Residue replacements in a nanobody directed at a ribbon-helix-helix protein from Acetobacter

The target is a ribbon-helix-helix domain-containing protein from Acetobacter, possibly one domain of a longer protein; this fold is common among bacterial DNA-binding regulators.

Target sequence: MSAHLRKRSLILSGHDTSVALEPEFWRVLEDMARQHQQPLPVLVAQMDTERPPFQSLASFLRVQTVLWLQKQPAAHPTETSA

The site combines helical residues, among them M32, H36, L43, Q46, M47, E50, F60, Q64, L67, W68 and K71, with a loop running from R51 to Q55. It therefore offers a largely nonpolar helical surface, an acidic residue (E50), a basic one (K71) and a pair of prolines (P52 and P53).

The binder is a nanobody, numbered sequentially along the chain shown.

Starting binder sequence: QVQLVESGGGLVRTGGSLRLSCAASGSTLGVYTAKWYRQAPGLQREWIATIYYDGSTKYASSVEGRFTGSRENEETVYLYLNNLEPEDTAVYYCEVKVPVELRSYWGQGTQVTVSS

All structures and binding outcomes described here are computed estimates, and none has been measured. Each variant is built on the reference, meaning the best design so far, and is compared with it.

1. The first variant carries two replacements, Y52→V in CDR2 and L102→A in CDR3. Our model estimates that the pair diminishes binding, and the reference stays as it is. In the reference, binder Y52 lies against target R51, P52 and P53, while L102 covers H36 and Q46. The variant has no reliable predicted pose, so its new contacts cannot be described. Both new side chains are smaller, which probably leaves less surface to cover the target; the two effects cannot be separated.

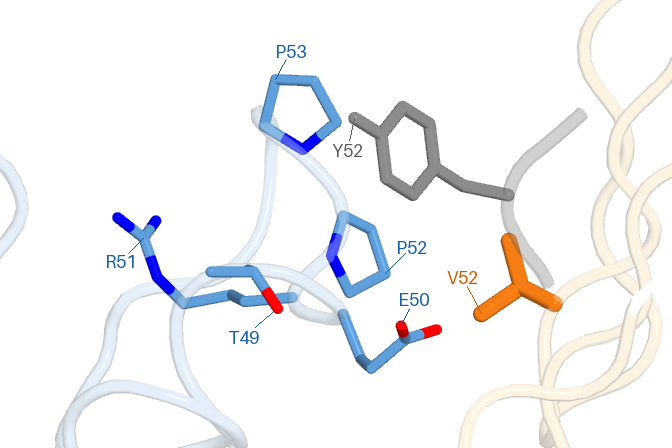
Close-up of Y52→V, with the old side chain in gray, the new one in orange and target residues T49, E50, R51, P52 and P53 in blue. Throughout, dashed lines are the polar contacts of just the one model drawn; only those that persist from model to model count as bonds in the text.

2. This variant combines Y52→P and Y53→F, neighbors in CDR2. The verdict on the pair is reduced predicted binding, and the reference is retained. Y53 initially contacts target P52 and F60 and hydrogen-bonds to Q55, beside the Y52 contacts with the 51–53 loop. Phenylalanine keeps the ring but lacks the hydroxyl, and proline has no aromatic ring at all. Either loss could contribute, but the modelled pose is too uncertain to show which.

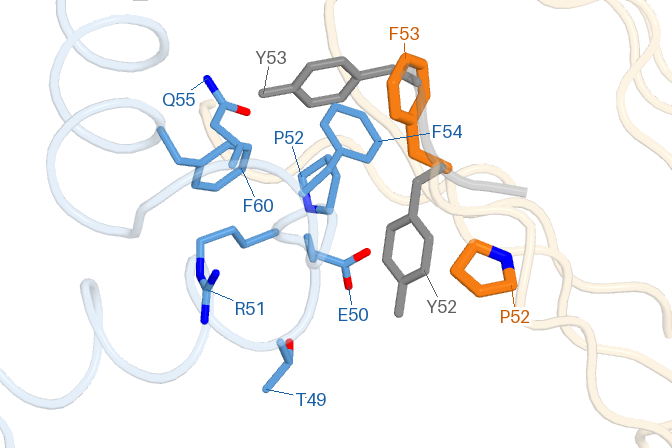
Close-up of Y52→P and Y53→F, with target residues T49, E50, R51, P52, F54, Q55 and F60.

3. Here the replacements are Y52→L and L102→V. With them, the predicted hold of the binder on the target loosens, so the reference does not change. Leucine at 52 is nonpolar and fairly large but not aromatic, which may suit target P52 and P53 less well than tyrosine does. Valine at 102 is a shorter side chain facing H36 and Q46. No trustworthy interface is predicted, and the result belongs to the pair.

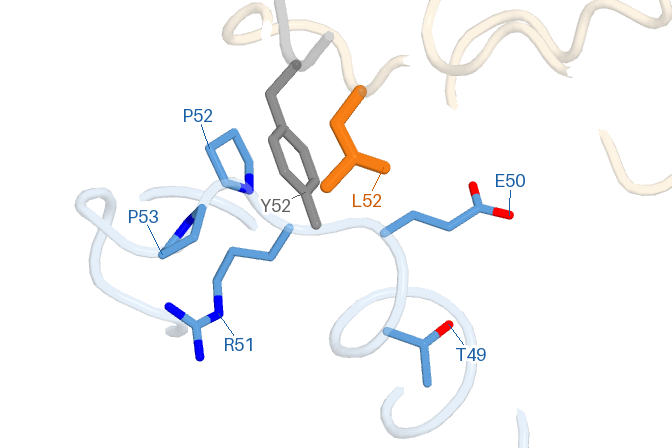
Close-up of Y52→L, with target residues T49, E50, R51, P52 and P53.

4. The next variant joins Y52→D in CDR2 with E101→L in CDR3. Our model estimates that these replacements diminish binding; the reference carries on. Aspartate could in principle attract target R51, but it is small and charged and offers no ring to the prolines, a likely disadvantage. E101 makes only slight contact with H36 and K71 in the reference, and leucine removes its negative charge. The prediction gives no dependable contacts for either new residue.

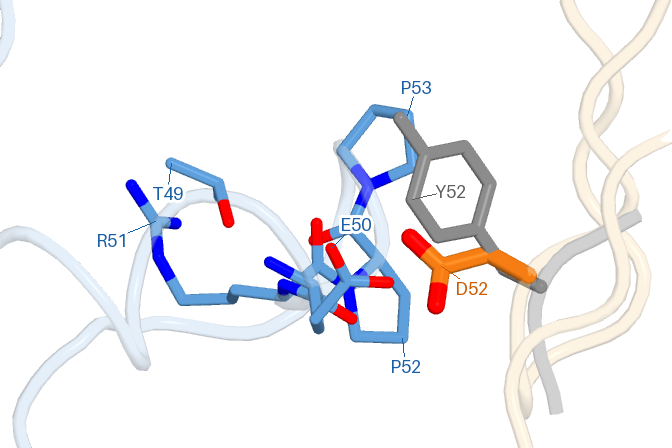
Close-up of Y52→D, the variant laid onto the earlier design's pose, with target residues T49, E50, R51, P52 and P53.

5. This variant pairs Y52→D with P99→G in CDR3. The verdict on the pair is reduced predicted binding, and the reference stands. P99 rests against target E50 before the change. Glycine has no side chain to make such a contact, which may add to the loss of the tyrosine ring at 52. The binding mode of the variant is not predicted with confidence, so neither share can be assigned.

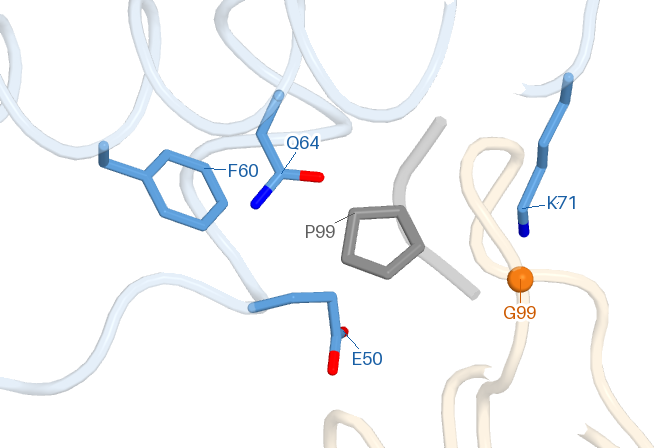
Close-up of P99→G, the variant laid onto the earlier design's pose, with target residues E50, F60, Q64 and K71.

6. Two CDR2 residues change here, Y52→V and S56→L. With these replacements, the hold on the target is predicted to loosen, and the reference is kept. S56 makes only marginal contact with target P52 and P53, next to the broader Y52 surface. Leucine adds nonpolar bulk at 56, but this evidently does not offset whatever the pair loses, perhaps the aromatic ring at 52. The new arrangement cannot be read from the uncertain pose.

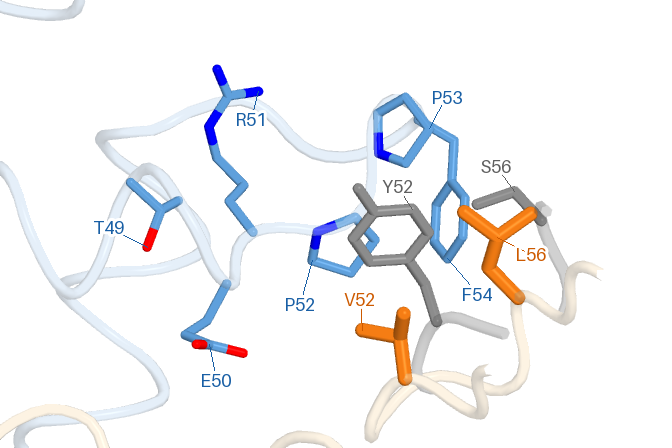
Close-up of Y52→V and S56→L, with target residues T49, E50, R51, P52, P53 and F54.

7. The replacements in this variant are Y53→L and D54→S, again in CDR2. Our model estimates that together they diminish binding, leaving the reference in place. Y53 touches target P52 and F60 and hydrogen-bonds to Q55; D54 also lies against P52. Leucine is nonpolar but has neither the ring nor the hydroxyl of tyrosine, a plausible source of the loss. Serine at 54 is smaller and uncharged, and its part remains unresolved without a firm pose.

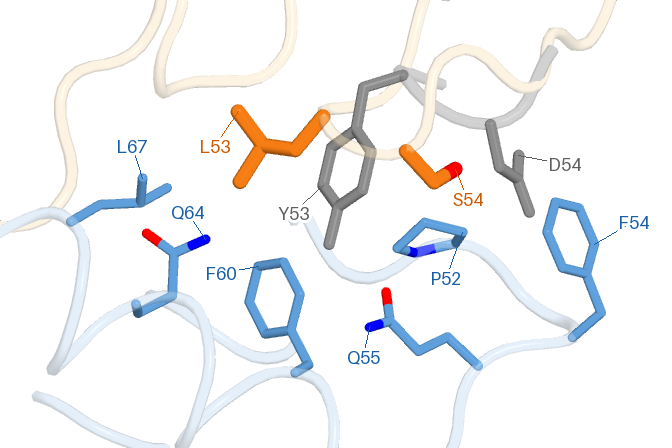
Close-up of Y53→L and D54→S, with target residues P52, F54, Q55, F60, Q64 and L67.

8. This variant carries Y52→S in CDR2 and K97→R in CDR3. The verdict on the combination is reduced predicted binding, and the reference remains. K97 forms a salt bridge with target E50, and arginine preserves the positive charge. Serine, by contrast, is much smaller than the tyrosine it replaces, so the change at 52 is a reasonable suspect. The model yields no settled interface, however, and the pair does not prove it.

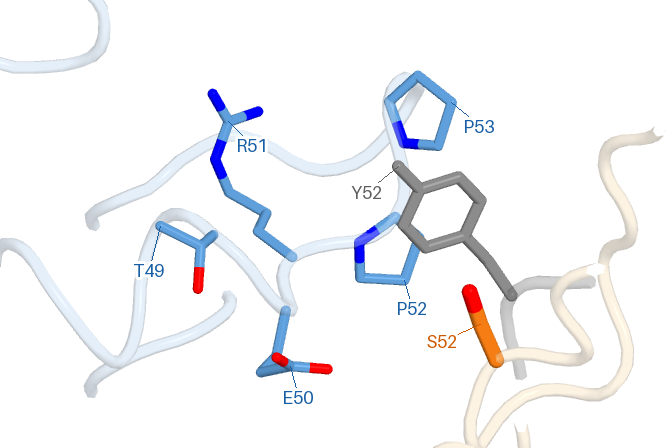
Close-up of Y52→S, with target residues T49, E50, R51, P52 and P53.

9. The replacements here are S56→T in CDR2 and V100→I in CDR3. With them, the predicted hold on the target tightens, and this variant becomes the reference. T56 now lies against P53, where S56 made only slight contact. I100 keeps V100's contacts with M32, Q64 and W68 and its backbone hydrogen bond to H36, while adding L67 and K71. The larger nonpolar side chain probably suits this surface, although the gain belongs to both replacements.

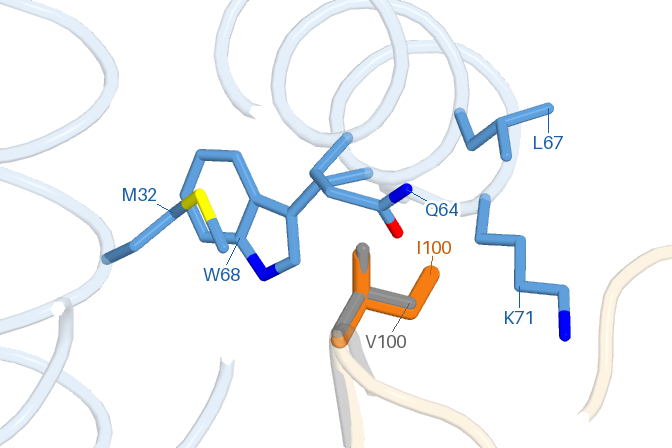
Close-up of V100→I, with target residues M32, Q64, L67, W68 and K71.

10. Two CDR1 residues change, T28→S and V31→L. Our model estimates that the pair boosts binding strongly, and the variant is carried forward as the reference. Residue 28 has no steady target contact before or after. Residue 31 touches target L67 in both designs, with leucine offering more nonpolar surface. The K97 salt bridge with E50 disappears from the predicted interface, so the listed contacts do not explain so large a gain.

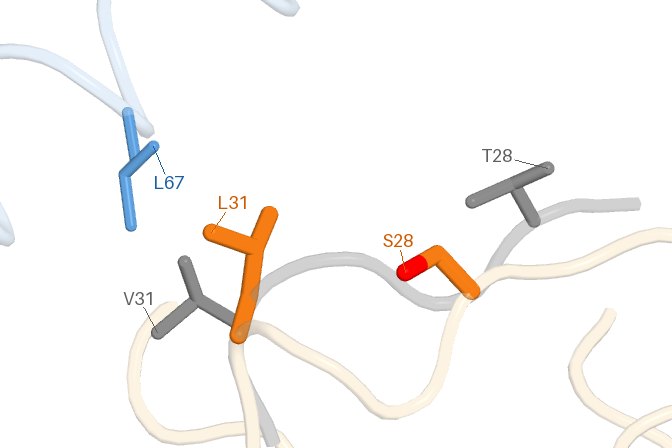
Close-up of T28→S and V31→L, with target residue L67.

11. This variant combines Y53→E in CDR2 with E101→Y in CDR3. The verdict on the pair is strongly reduced predicted binding, and the reference is unchanged. E53 retains only faint contact with P52, Q55 and F60, and the hydrogen bond to Q55 is gone. Y101 reaches W68 and K71 but gives up E101's salt bridge with K71. K97 regains its salt bridge with E50, yet T33 loses a hydrogen bond there. A charged side chain probably suits the nonpolar contacts at 53 poorly, though the pair is not separated.

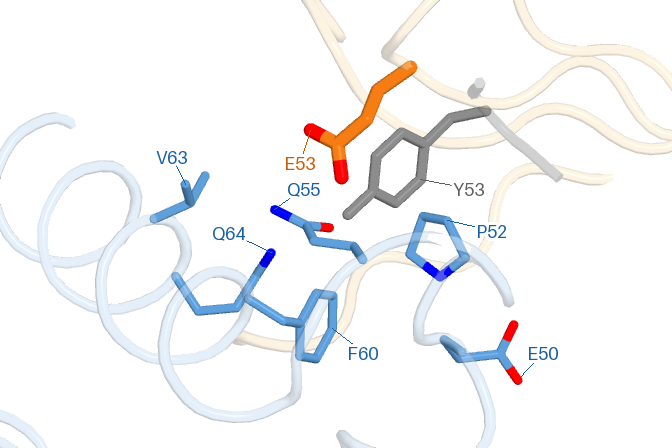
Close-up of Y53→E, with target residues E50, P52, Q55, F60, V63 and Q64.

12. The CDR3 replacements I100→V and L102→F are made together. With them, the predicted hold on the target loosens greatly, and the reference stays. V100 no longer touches Q64, L67 or K71, though its backbone hydrogen bond to H36 persists. F102 gains V42 but loses H36. The whole pose shifts, and P99 loses its contacts with E50 and F60. The smaller side chain at 100 and the bulkier one at 102 may both fit less well.

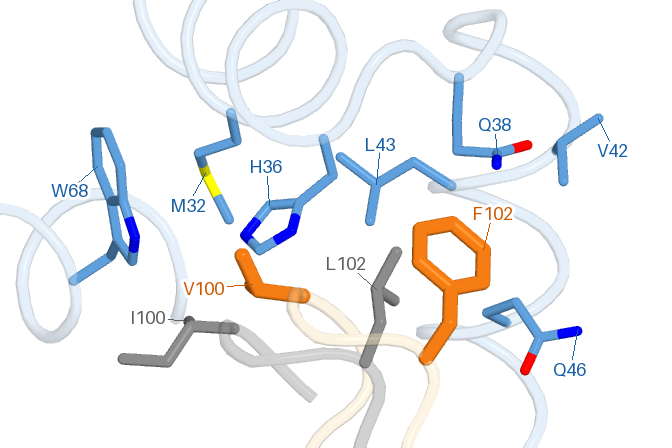
Close-up of I100→V and L102→F, with target residues M32, H36, Q38, V42, L43, Q46 and W68.

13. This variant carries P99→I and R103→K, both in CDR3. Our model estimates that the pair boosts binding, and it becomes the reference. I99 touches the same target residues as P99: M47, E50, F60 and Q64. Residue 103 has no steady target contact in either design. Elsewhere, T33 gains a hydrogen bond and packing at E50, and the S28 backbone gains a hydrogen bond to K71. These additions may contribute, but the contacts at 99 and 103 do not themselves account for the gain.

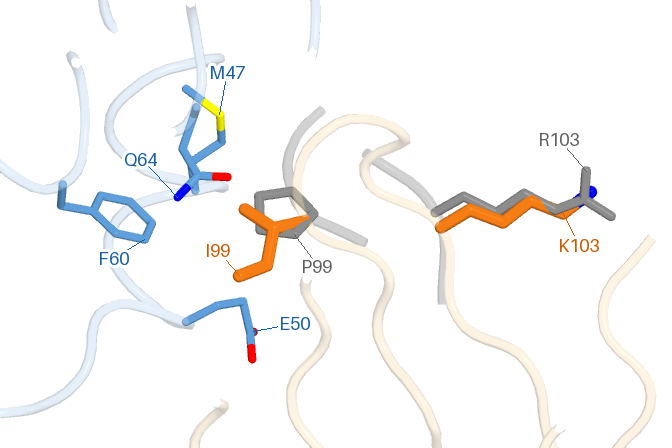
Close-up of P99→I and R103→K, with target residues M47, E50, F60 and Q64.

14. Both CDR2 tyrosines change, Y52→S and Y53→H. The verdict on the pair is strongly reduced predicted binding, and the reference is retained. Beforehand, Y52 covers target E50, R51, P52 and P53, while Y53 touches P52 and F60 and hydrogen-bonds to Q55. Serine removes a large aromatic surface, and histidine supplies a smaller, more polar ring. That lost surface is a likely factor, but no confident new interface is available to confirm it.

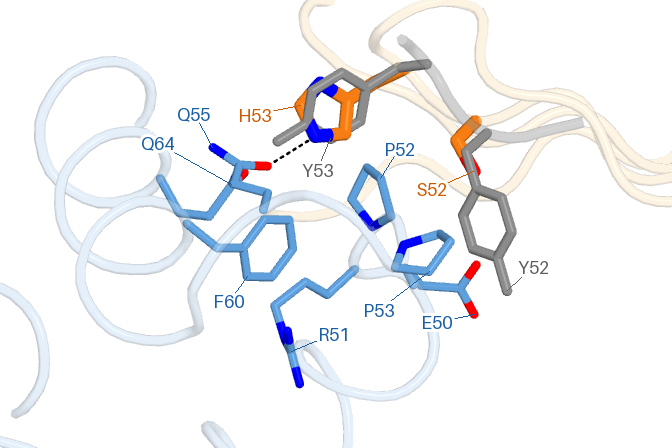
Close-up of Y52→S and Y53→H, with target residues E50, R51, P52, P53, Q55, F60 and Q64.

15. The replacements here are S28→D in CDR1 and L102→Q in CDR3. With them, the hold on the target is predicted to loosen, and the reference does not move. D28 keeps the backbone hydrogen bond to K71 and adds side-chain contact with that oppositely charged residue. Q102 still meets Q46 and M47 but loses H36 and L43. A polar side chain probably suits this partly nonpolar patch less well, and the extra contact at K71 does not compensate.

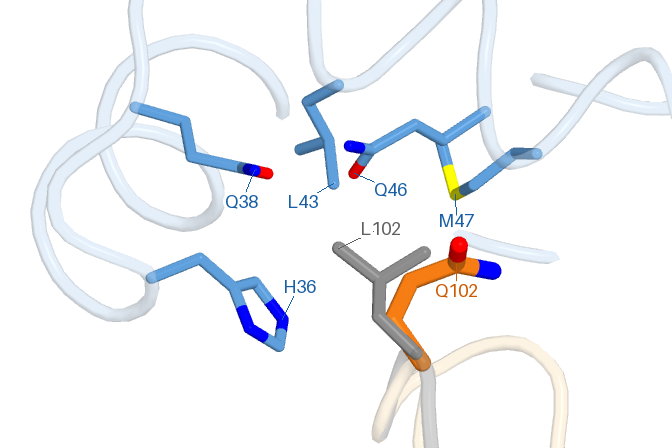
Close-up of L102→Q, with target residues H36, Q38, L43, Q46 and M47.

16. This variant joins L29→S in CDR1 with I100→H in CDR3. Our model estimates that the pair diminishes binding greatly, and the reference stands. Residue 29 makes only slight contact with K71 before and after. H100 keeps W68 and the backbone hydrogen bond to H36, and it gains M32, but it loses Q64, L67 and K71. Histidine's greater polarity is a plausible reason for the poorer fit, with the change at 29 not excluded.

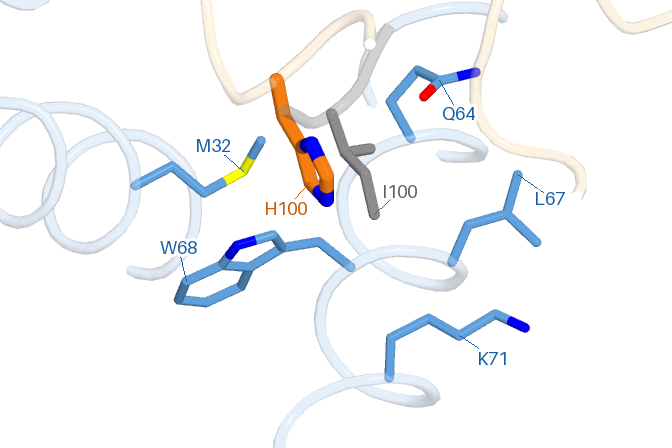
Close-up of I100→H, with target residues M32, Q64, L67, W68 and K71.

The overall best is the variant of paragraph 13, which combines T28→S, V31→L, S56→T, V100→I, P99→I and R103→K. It is predicted to bind far better than the starting design.

Final binder sequence: QVQLVESGGGLVRTGGSLRLSCAASGSSLGLYTAKWYRQAPGLQREWIATIYYDGTTKYASSVEGRFTGSRENEETVYLYLNNLEPEDTAVYYCEVKVIIELKSYWGQGTQVTVSS

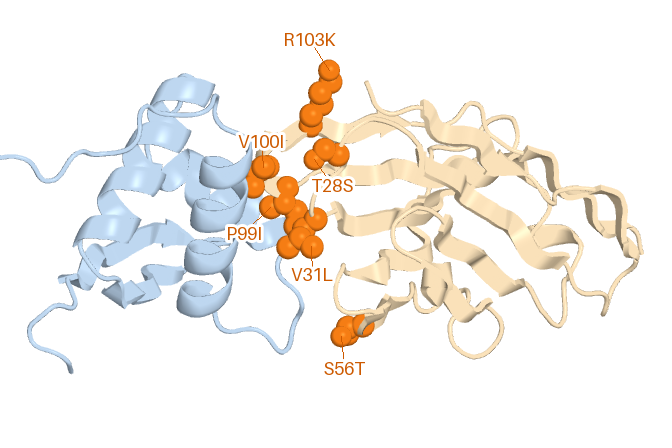
The whole final complex, with the target in pale blue, the binder in pale orange and side chains that differ from the start as orange spheres.

Taken together, the predictions favor a binder that presents aromatic side chains to the target's 51–55 loop and nonpolar ones to its helices. At binder position 52, tyrosine is preferred: variants with V, P, L, D or S all fare worse, though each carries a second replacement. Tyrosine is also favored at 53, where F, L, E and H all appear in weaker pairs. Its ring meets P52 and F60, and it hydrogen-bonds to Q55.

In CDR3, position 100 favors isoleucine against Q64, L67, W68 and K71; valine and histidine accompany large losses. Position 102 favors leucine against H36, L43, Q46 and M47, as A, V, F and Q all occur in poorer variants. Isoleucine at 99 is part of a predicted gain, whereas glycine there is part of a loss. Leucine at 31 and threonine at 56 also come with gains, but neither is tested alone.

Target E50 appears to want basic partners. K35 and K97 both form salt bridges with it in the final model, and T33 adds a hydrogen bond. K35 and T33 are never varied, however, and K97 changes only once, alongside Y52.

The predictions therefore advise against trimming the CDR2 tyrosines, placing a charge at 52 or 53, or putting small or polar side chains at 100 and 102. More bulk is not always better, since phenylalanine at 102 also belongs to a losing pair. Because every variant changes two residues, these preferences are best read as leads for single-replacement tests.